The binder covered a face of Imm1, an immunity protein from Rothia, made mostly of strands and their adjoining loops. Aromatic and aliphatic side chains shared this surface with polar and acidic ones. The binder was a helical minibinder of 80 residues.

Target sequence, possibly a single domain of the protein: MKATIDQWQGTRRQEETFDIKSQEELTEKLRRLDSKVHTELILHGKIDDDYLTISGGRGAYLVFGQEAHSEGQLRGFNLLCPEGEEVNSIDAENMKAGGQYGPYEVKYVIPEYLAFSCVREYFRLGRIPCDDKSFSWEVYETY

Starting binder: MLTEAEARELRNRINRLLNYYYLMNPTEEIKREILEAVRALADPAVVERVGEALRRGGKEAAEEIFRLVKEAAEAVKRAR

This is the structural model for those sequences.
Amino acid sequence: MKATIDQWQGTRRQEETFDIKSQEELTEKLRRLDSKVHTELILHGKIDDDYLTISGGRGAYLVFGQEAHSEGQLRGFNLLCPEGEEVNSIDAENMKAGGQYGPYEVKYVIPEYLAFSCVREYFRLGRIPCDDKSFSWEVYETY
Amino acid sequence: MLTEAEARELRNRINRLLNYYYLMNPTEEIKREILEAVRALADPAVVERVGEALRRGGKEAAEEIFRLVKEAAEAVKRAR
Repeated sequence: MKATIDQWQGTRRQEETFDIKSQEELTEKLRRLDSKVHTELILHGKIDDDYLTISGGRGAYLVFGQEAHSEGQLRGFNLLCPEGEEVNSIDAENMKAGGQYGPYEVKYVIPEYLAFSCVREYFRLGRIPCDDKSFSWEVYETY
Repeated sequence: MLTEAEARELRNRINRLLNYYYLMNPTEEIKREILEAVRALADPAVVERVGEALRRGGKEAAEEIFRLVKEAAEAVKRAR
């Protein structure tokens, strides 16, 4: 599966694209996310408009993606934090995701165990696990 | 000149930036990034329209920007 990770040197952003061939490689790349130097990992689906993004690091993550739905229409997906599992507000305020400092809305800030589980399932399935009851999604139409 | 693949990648990058915009308090930095990406994809008239929508903010403005960006990407596809 093709993936893209960012790399920050101060205000300068670089990107690296690579192939992830195993769950072990995926876990290694996920652990690079540190909310500072590496703030965004994009997994590219088989369909050109399909992707899943995990961003942030250090225990606080955003997970969101996109899938082609119908002719000329795309569907967006935002992973929702379960009630009672909110990440520490200080960590959420200090979170850098996709190069952007928060604050981010707490319902979108995902603890590590759930964020990594979701991304591993995406890698295994090759699609967003929207039918899996372990994950709650906000779904919206994009173009 | 953009290729069809480059236009698709730009559209998808803009869609991710707009998602960050929906998820957080929008900063002037994220608005500038959106405009810069749109300038690479679309005509100045579309860029101006996107700028106006960003200044209004909210869900309806973001939906308008999604549509404008889609149309711009499709225009690159048709021009090939």

Every structure and binding outcome described here was predicted by computation, and none was measured. In each round a script changed the working design, meaning the best binder so far, and the changes were kept only if the prediction improved. Changes always refer to binder residues.

## Round 1: R11P

R11, in helix 1, formed a salt bridge with target D49 and lay against target L74. With R11P, predicted affinity fell far below that of the working design. Proline made no lasting contact, the binder shifted, and its N19 lost contact with target F64 and N78. Proline lacks a backbone NH, so it probably disturbed the helix as well as removing the charge.

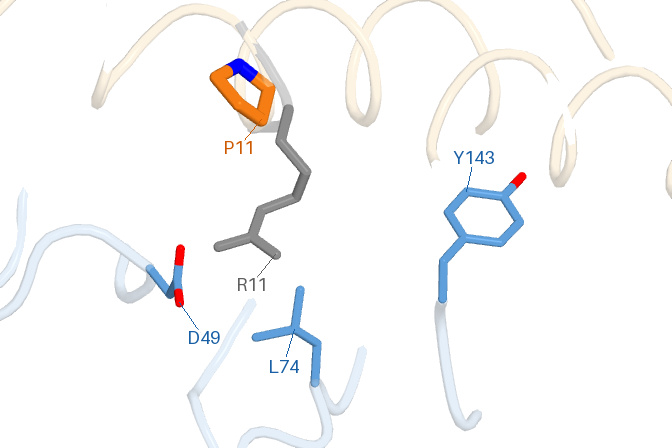
R11P near target D49, L74 and Y143, with the old side chain gray, the new one orange and target residues blue. The close-ups each come from a single predicted structure, whose polar contacts are dashed; only those that persist from model to model count as bonds in the text.

## Round 2: N19Q, L23I and F66I

In helix 1, N19 touched target F64 and hydrogen-bonded to N78 and Y140, while L23 met target Y108 and the E105 backbone. F66, in helix 4, rested on target Y140, T142 and Y143. With these changes, the binder's modelled hold loosened. Q19 bonded to target Y51, G65 and Y140 but not N78, I23 gained packing but lost the backbone bond, and I66 reached only target Y143. Any of these losses could have been responsible.

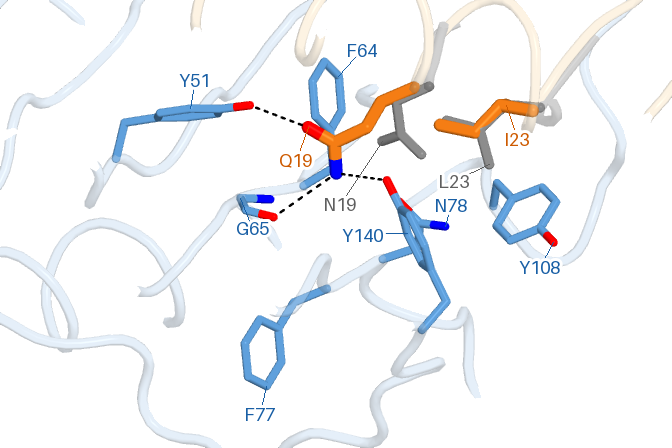
L23I and N19Q among target Y51, F64, N78, Y108 and Y140.

## Round 3: N19D, F66Q and K70V

N19 and F66 both contacted target Y140, while K70, in helix 4, bonded to the target's G72 backbone and touched Y143. Once the changes were introduced, the predicted interaction weakened. D19 lost the bond to target N78, the new glutamine contacted only target T142, and V70 kept only target Y143. Lost hydrogen bonds and lost aromatic packing were both plausible causes.

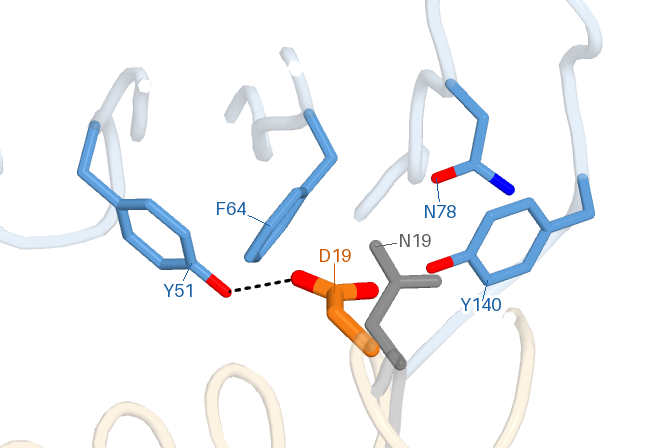
N19D beside target Y51, F64, N78 and Y140.

## Round 4: R11W

Tryptophan replaced the arginine that paired with target D49 and leaned on L74. The prediction was a worse binder. W11 found no stable partner, and binder R8 lost its salt bridge to target D48. A bulky neutral ring apparently could not stand in for a positive charge beside this acidic loop.

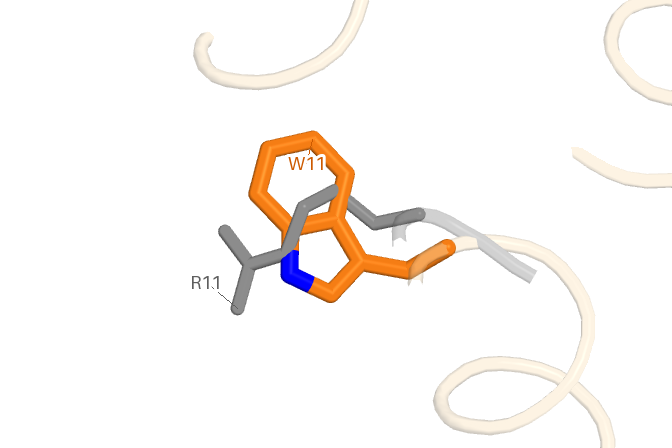
R11W, with the old binder laid onto the new pose and no target residue close enough to draw.

## Round 5: R11L

Leucine was next to replace the arginine contacting target D49 and L74. This variant was computed to bind more weakly than the working design. L11 did not engage the target, and binder N12 traded its bond to target D49 for one to the D48 backbone. Leucine suits helices, so the likelier cost was arginine's charge and reach.

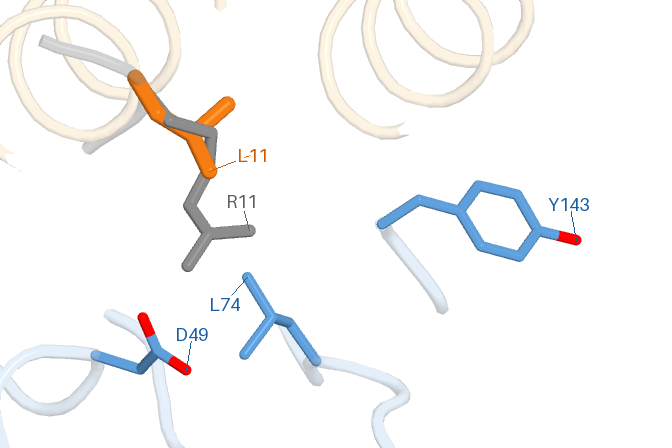
R11L with target D49, L74 and Y143.

## Round 6: R11I and L23N

R11 held target D49 and L74, and L23 met target E105 and Y108. With both replaced, recognition was expected to deteriorate sharply. I11 had no persistent contact, and N23 only grazed target N78, E105, Y108 and Y140. A polar amide in a largely hydrophobic site may have compounded the loss of the salt bridge.

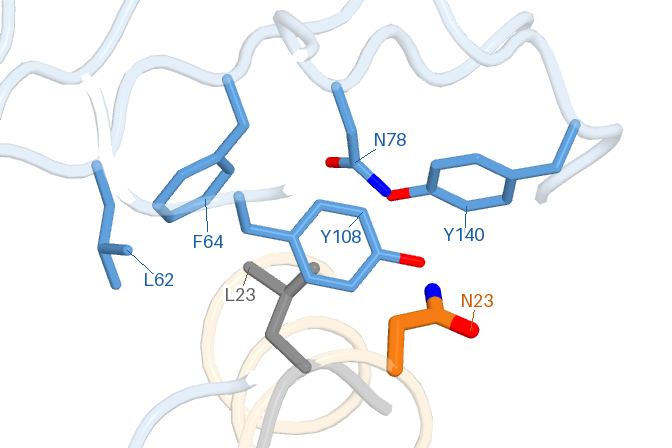
L23N among target L62, F64, N78, Y108 and Y140.

## Round 7: Y20A and R67P

Y20, in helix 1, hydrogen-bonded to target E40 and S55 and nestled against L62, F64, A97 and G98. R67, in helix 4, touched target Y143. The changes lowered predicted affinity. A20 made no lasting contact, whereas P67 still touched target Y143. Emptying the tyrosine's site probably hurt, though proline may also have strained helix 4.

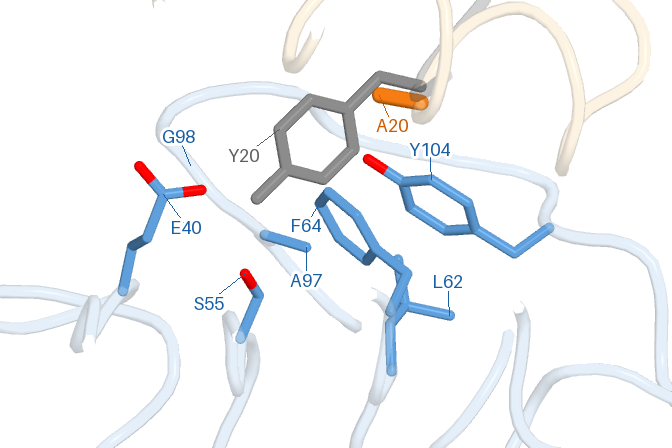
Y20A facing target E40, S55, L62, F64 and A97.

## Round 8: R11Y and Y20H

R11 paired with target D49, and Y20 filled the site around target E40, S55 and F64. With these changes, the computed grip slackened. Y11 merely brushed target L74. H20 bonded to target E40 and Y104 and touched F64 and A97, but missed S55, L62 and G98. The smaller ring, the missing salt bridge or both may have mattered.

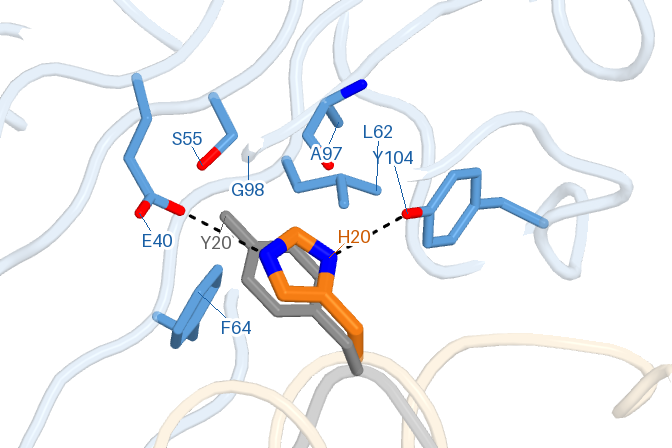
Y20H with target E40, S55, F64, A97 and Y104.

## Round 9: N12Q

N12, in helix 1, hydrogen-bonded to target D49 and Q66 and lay on Y51. After N12Q, the predicted interaction persisted about unaltered, and the change was not kept. Q12 had no stable contact and binder R8 let go of the acidic loop, while binder N19 gained a bond to target Y51. The asparagine's bonds thus seemed dispensable, or were offset elsewhere.

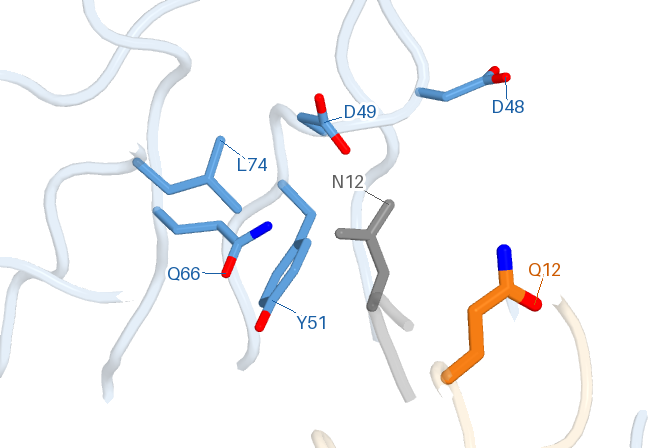
N12Q near target D48, D49, Y51 and Q66.

## Round 10: R16W

R16, in helix 1, stretched across target I42, Y51 and F64. R16W gave a poorer binder in the prediction. The tryptophan left that patch to touch and hydrogen-bond with target E40, and binder R8 and N12 lost contacts with the acidic loop. A flexible chain probably fitted the patch better than a rigid ring.

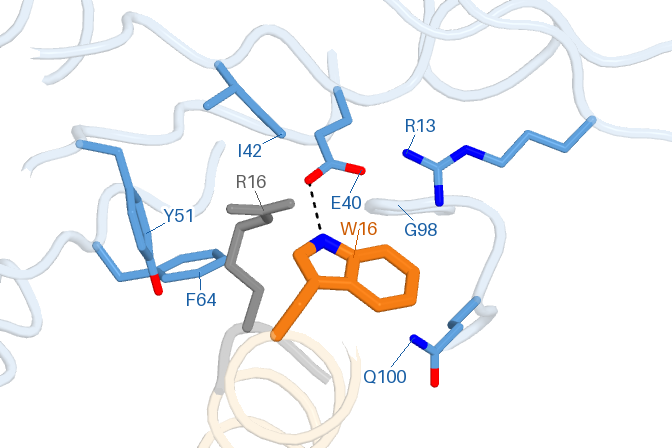
R16W among target E40, I42, Y51 and F64.

## Round 11: N15Y, Y20F and R67E

N15, in helix 1, bonded to target Q66 and the Y143 backbone. Y20 bonded to target E40 and S55, and R67 touched target Y143. The variant was predicted to be a far weaker binder than the working design. It could not be placed reliably, so no contacts explained the result. Added bulk, a missing hydroxyl and a reversed charge were all candidates.

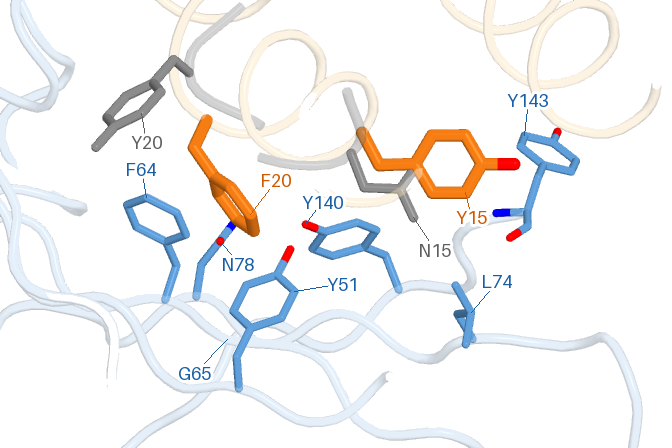
Y20F and N15Y with target Y51, F64, L74, Y140 and Y143.

## Round 12: I30T

I30, in helix 2, rested against target Q100. With threonine there, recognition was expected to deteriorate. T30 still touched target Q100 and even added hydrogen bonds to it, so the contacts did not explain the decline.

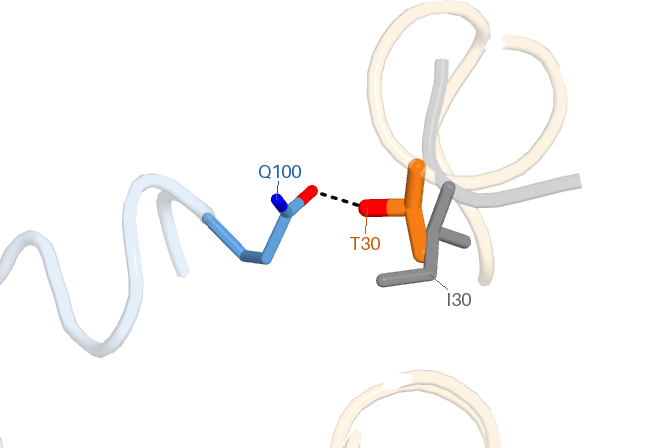
I30T beside target Q100.

## Round 13: R16E and F66G

R16 covered target I42, Y51 and F64, and F66 covered target Y140, T142 and Y143. Replacing both greatly lowered computed affinity. No dependable bound arrangement emerged. Glutamate may have been repelled by target E40, while glycine offered no side chain for packing and tends to destabilize helices.

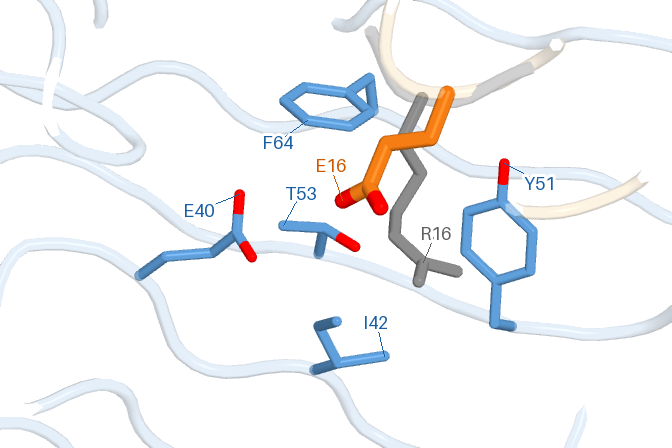
R16E with target E40, I42, Y51, T53 and F64.

## Round 14: N12H and Y20S

N12 contacted target D49, Y51 and Q66, and Y20 occupied the site by target E40 and F64. With these changes, the modelled hold loosened. H12 kept only a bond to target D49, and S20 had no regular partner. Serine was probably too short to deliver its hydroxyl or fill the ring's space, although its effect was not isolated.

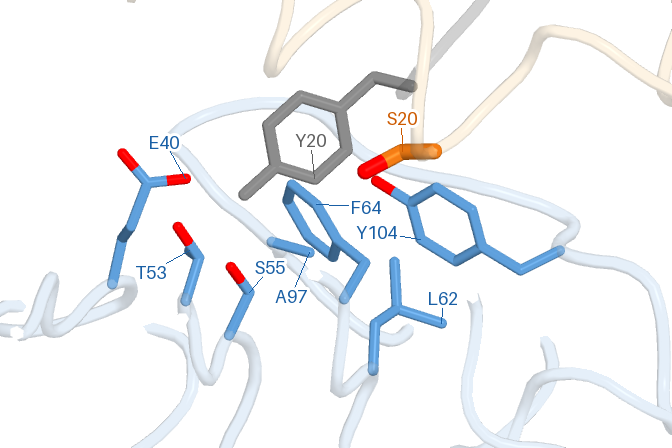
Y20S facing target E40, S55, L62, F64 and Y104.

## Round 15: N12M

Methionine replaced the asparagine that bonded to target D49 and Q66 and touched Y51. Once it was introduced, the predicted interaction strengthened, and this became the working design. M12 lay against target D49. Binder Y20 gained packing with target Y104, and binder L23 with target L62, although R11 lost its salt bridge. Better seating at the far end of helix 1 may have outweighed the lost polar contacts.

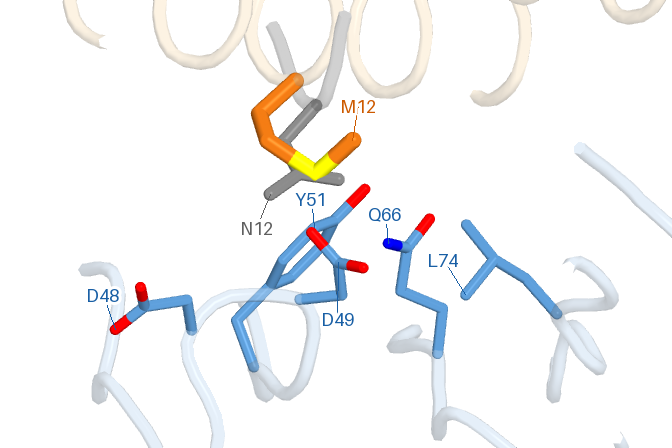
N12M near target D48, D49, Y51 and Q66.

## Round 16: F66M

In the new working design, F66 still rested on target Y140, T142 and Y143. F66M yielded a much worse predicted binder. M66 kept target T142 and Y143 but lost Y140. Binder N19 lost its bond to target N78, and binder R16 approached the like charge of target R13. The change may have unsettled helix 1 in this background.

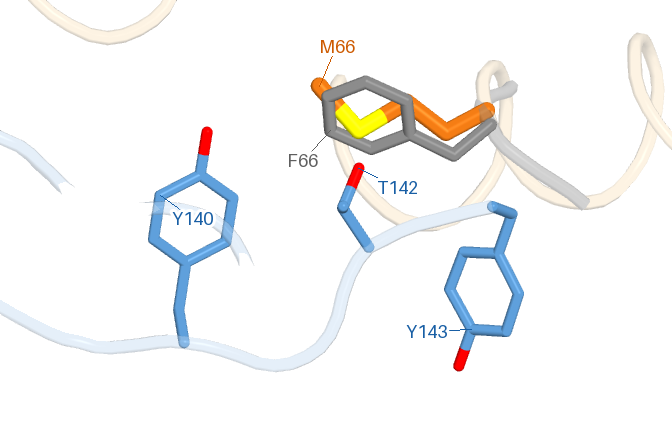
F66M against target Y140, T142 and Y143.

## Round 17: L23M and E63L

L23 now sat among target L62, F64, N78, Y104 and Y108, while E63, in helix 4, only skimmed target Y143. The variant was computed to bind more strongly than the working design, and both changes were kept. M23 retained most of leucine's contacts, including the backbone bond to target E105, and L63 lightly touched target Y140 and E141. The contacts showed no clear cause, though a more flexible side chain or the removal of a negative charge may have helped.

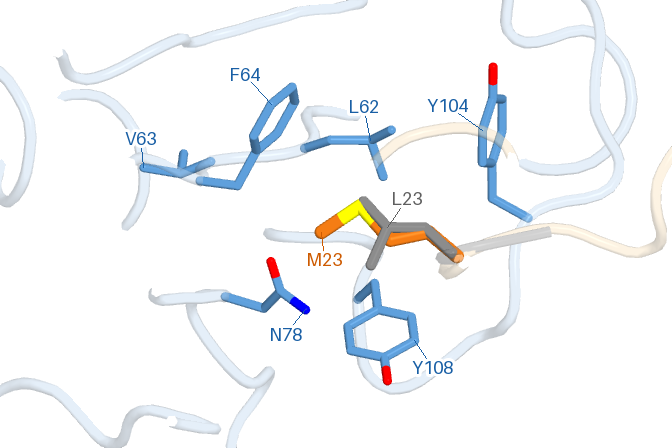
L23M among target L62, F64, N78, Y104 and Y108.

## Round 18: M12N, E33N and F66M

M12 lay on target D49 and Y51, E33 in helix 2 bonded to target Q100, and F66 touched target Y140 and T142. With these changes, recognition was expected to improve, and all were kept. N12 regained its bond to target Q66, while N33 and M66 preserved their predecessors' contacts. Binder R11 and R13 formed salt bridges with target D49 and E15, respectively, and binder L17 reached target Q100.

No single change could take the credit. Unlike in round 16, M66 stayed on target Y140, which suggested that its effect depended on the surrounding sequence.

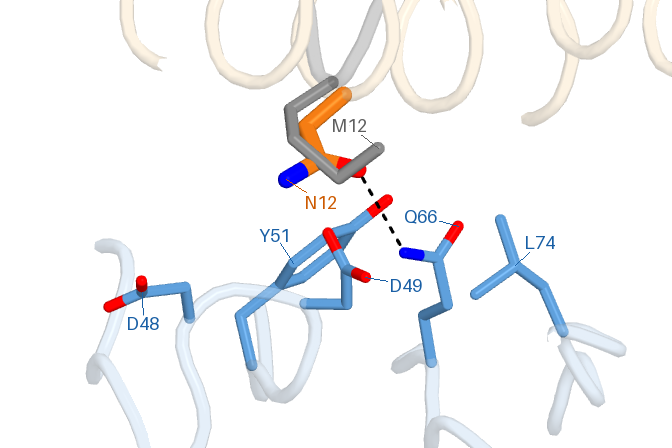
M12N near target D48, D49, Y51 and Q66.

## The final design

The best design came from round 18: MLTEAEARELRNRINRLLNYYYMMNPTEEIKRNILEAVRALADPAVVERVGEALRRGGKEAALEIMRLVKEAAEAVKRAR

It carried L23M, E33N, E63L and F66M, with position 12 back to asparagine. It was predicted to bind far better than the starting binder, and its interface was modelled with confidence.

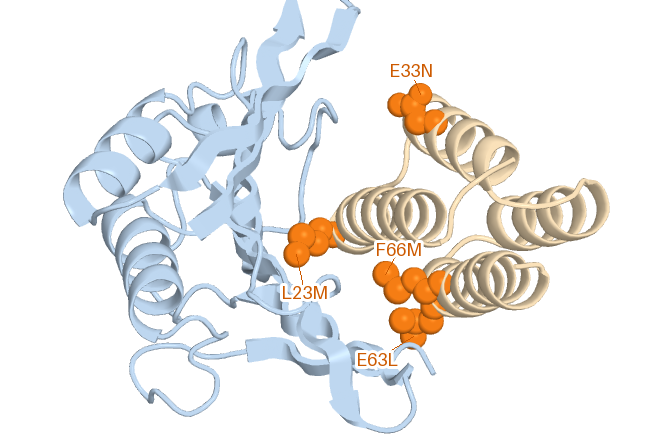
The final complex, with the target pale blue, the binder pale orange and side chains that differ from the start as orange spheres.

## What the predictions favored

Helix 1 carried most of the interface. The predictions favored tyrosine at binder position 20, with its ring on target L62 and F64 and its hydroxyl at E40 and S55. Around it they favored arginine at 16 lying across target I42 and Y51, asparagine at 19 bonding to target N78 and Y140, and methionine or leucine at 23 by target Y108. Arginine at 11, beside the acidic loop, outperformed every replacement, although round 15 improved without its salt bridge. Position 12 was more tolerant, accepting asparagine, glutamine or methionine.

On the flanks, the predictions favored isoleucine over threonine at binder position 30, and a large hydrophobic side chain at 66 that stayed on target Y140. Designs fared worse when they put proline or glycine into the contacting helices, shrank position 20, or placed acids at 16, 19 or 67, though most such changes were tried only in combination. Extra hydrogen bonds alone did not ensure better predicted binding.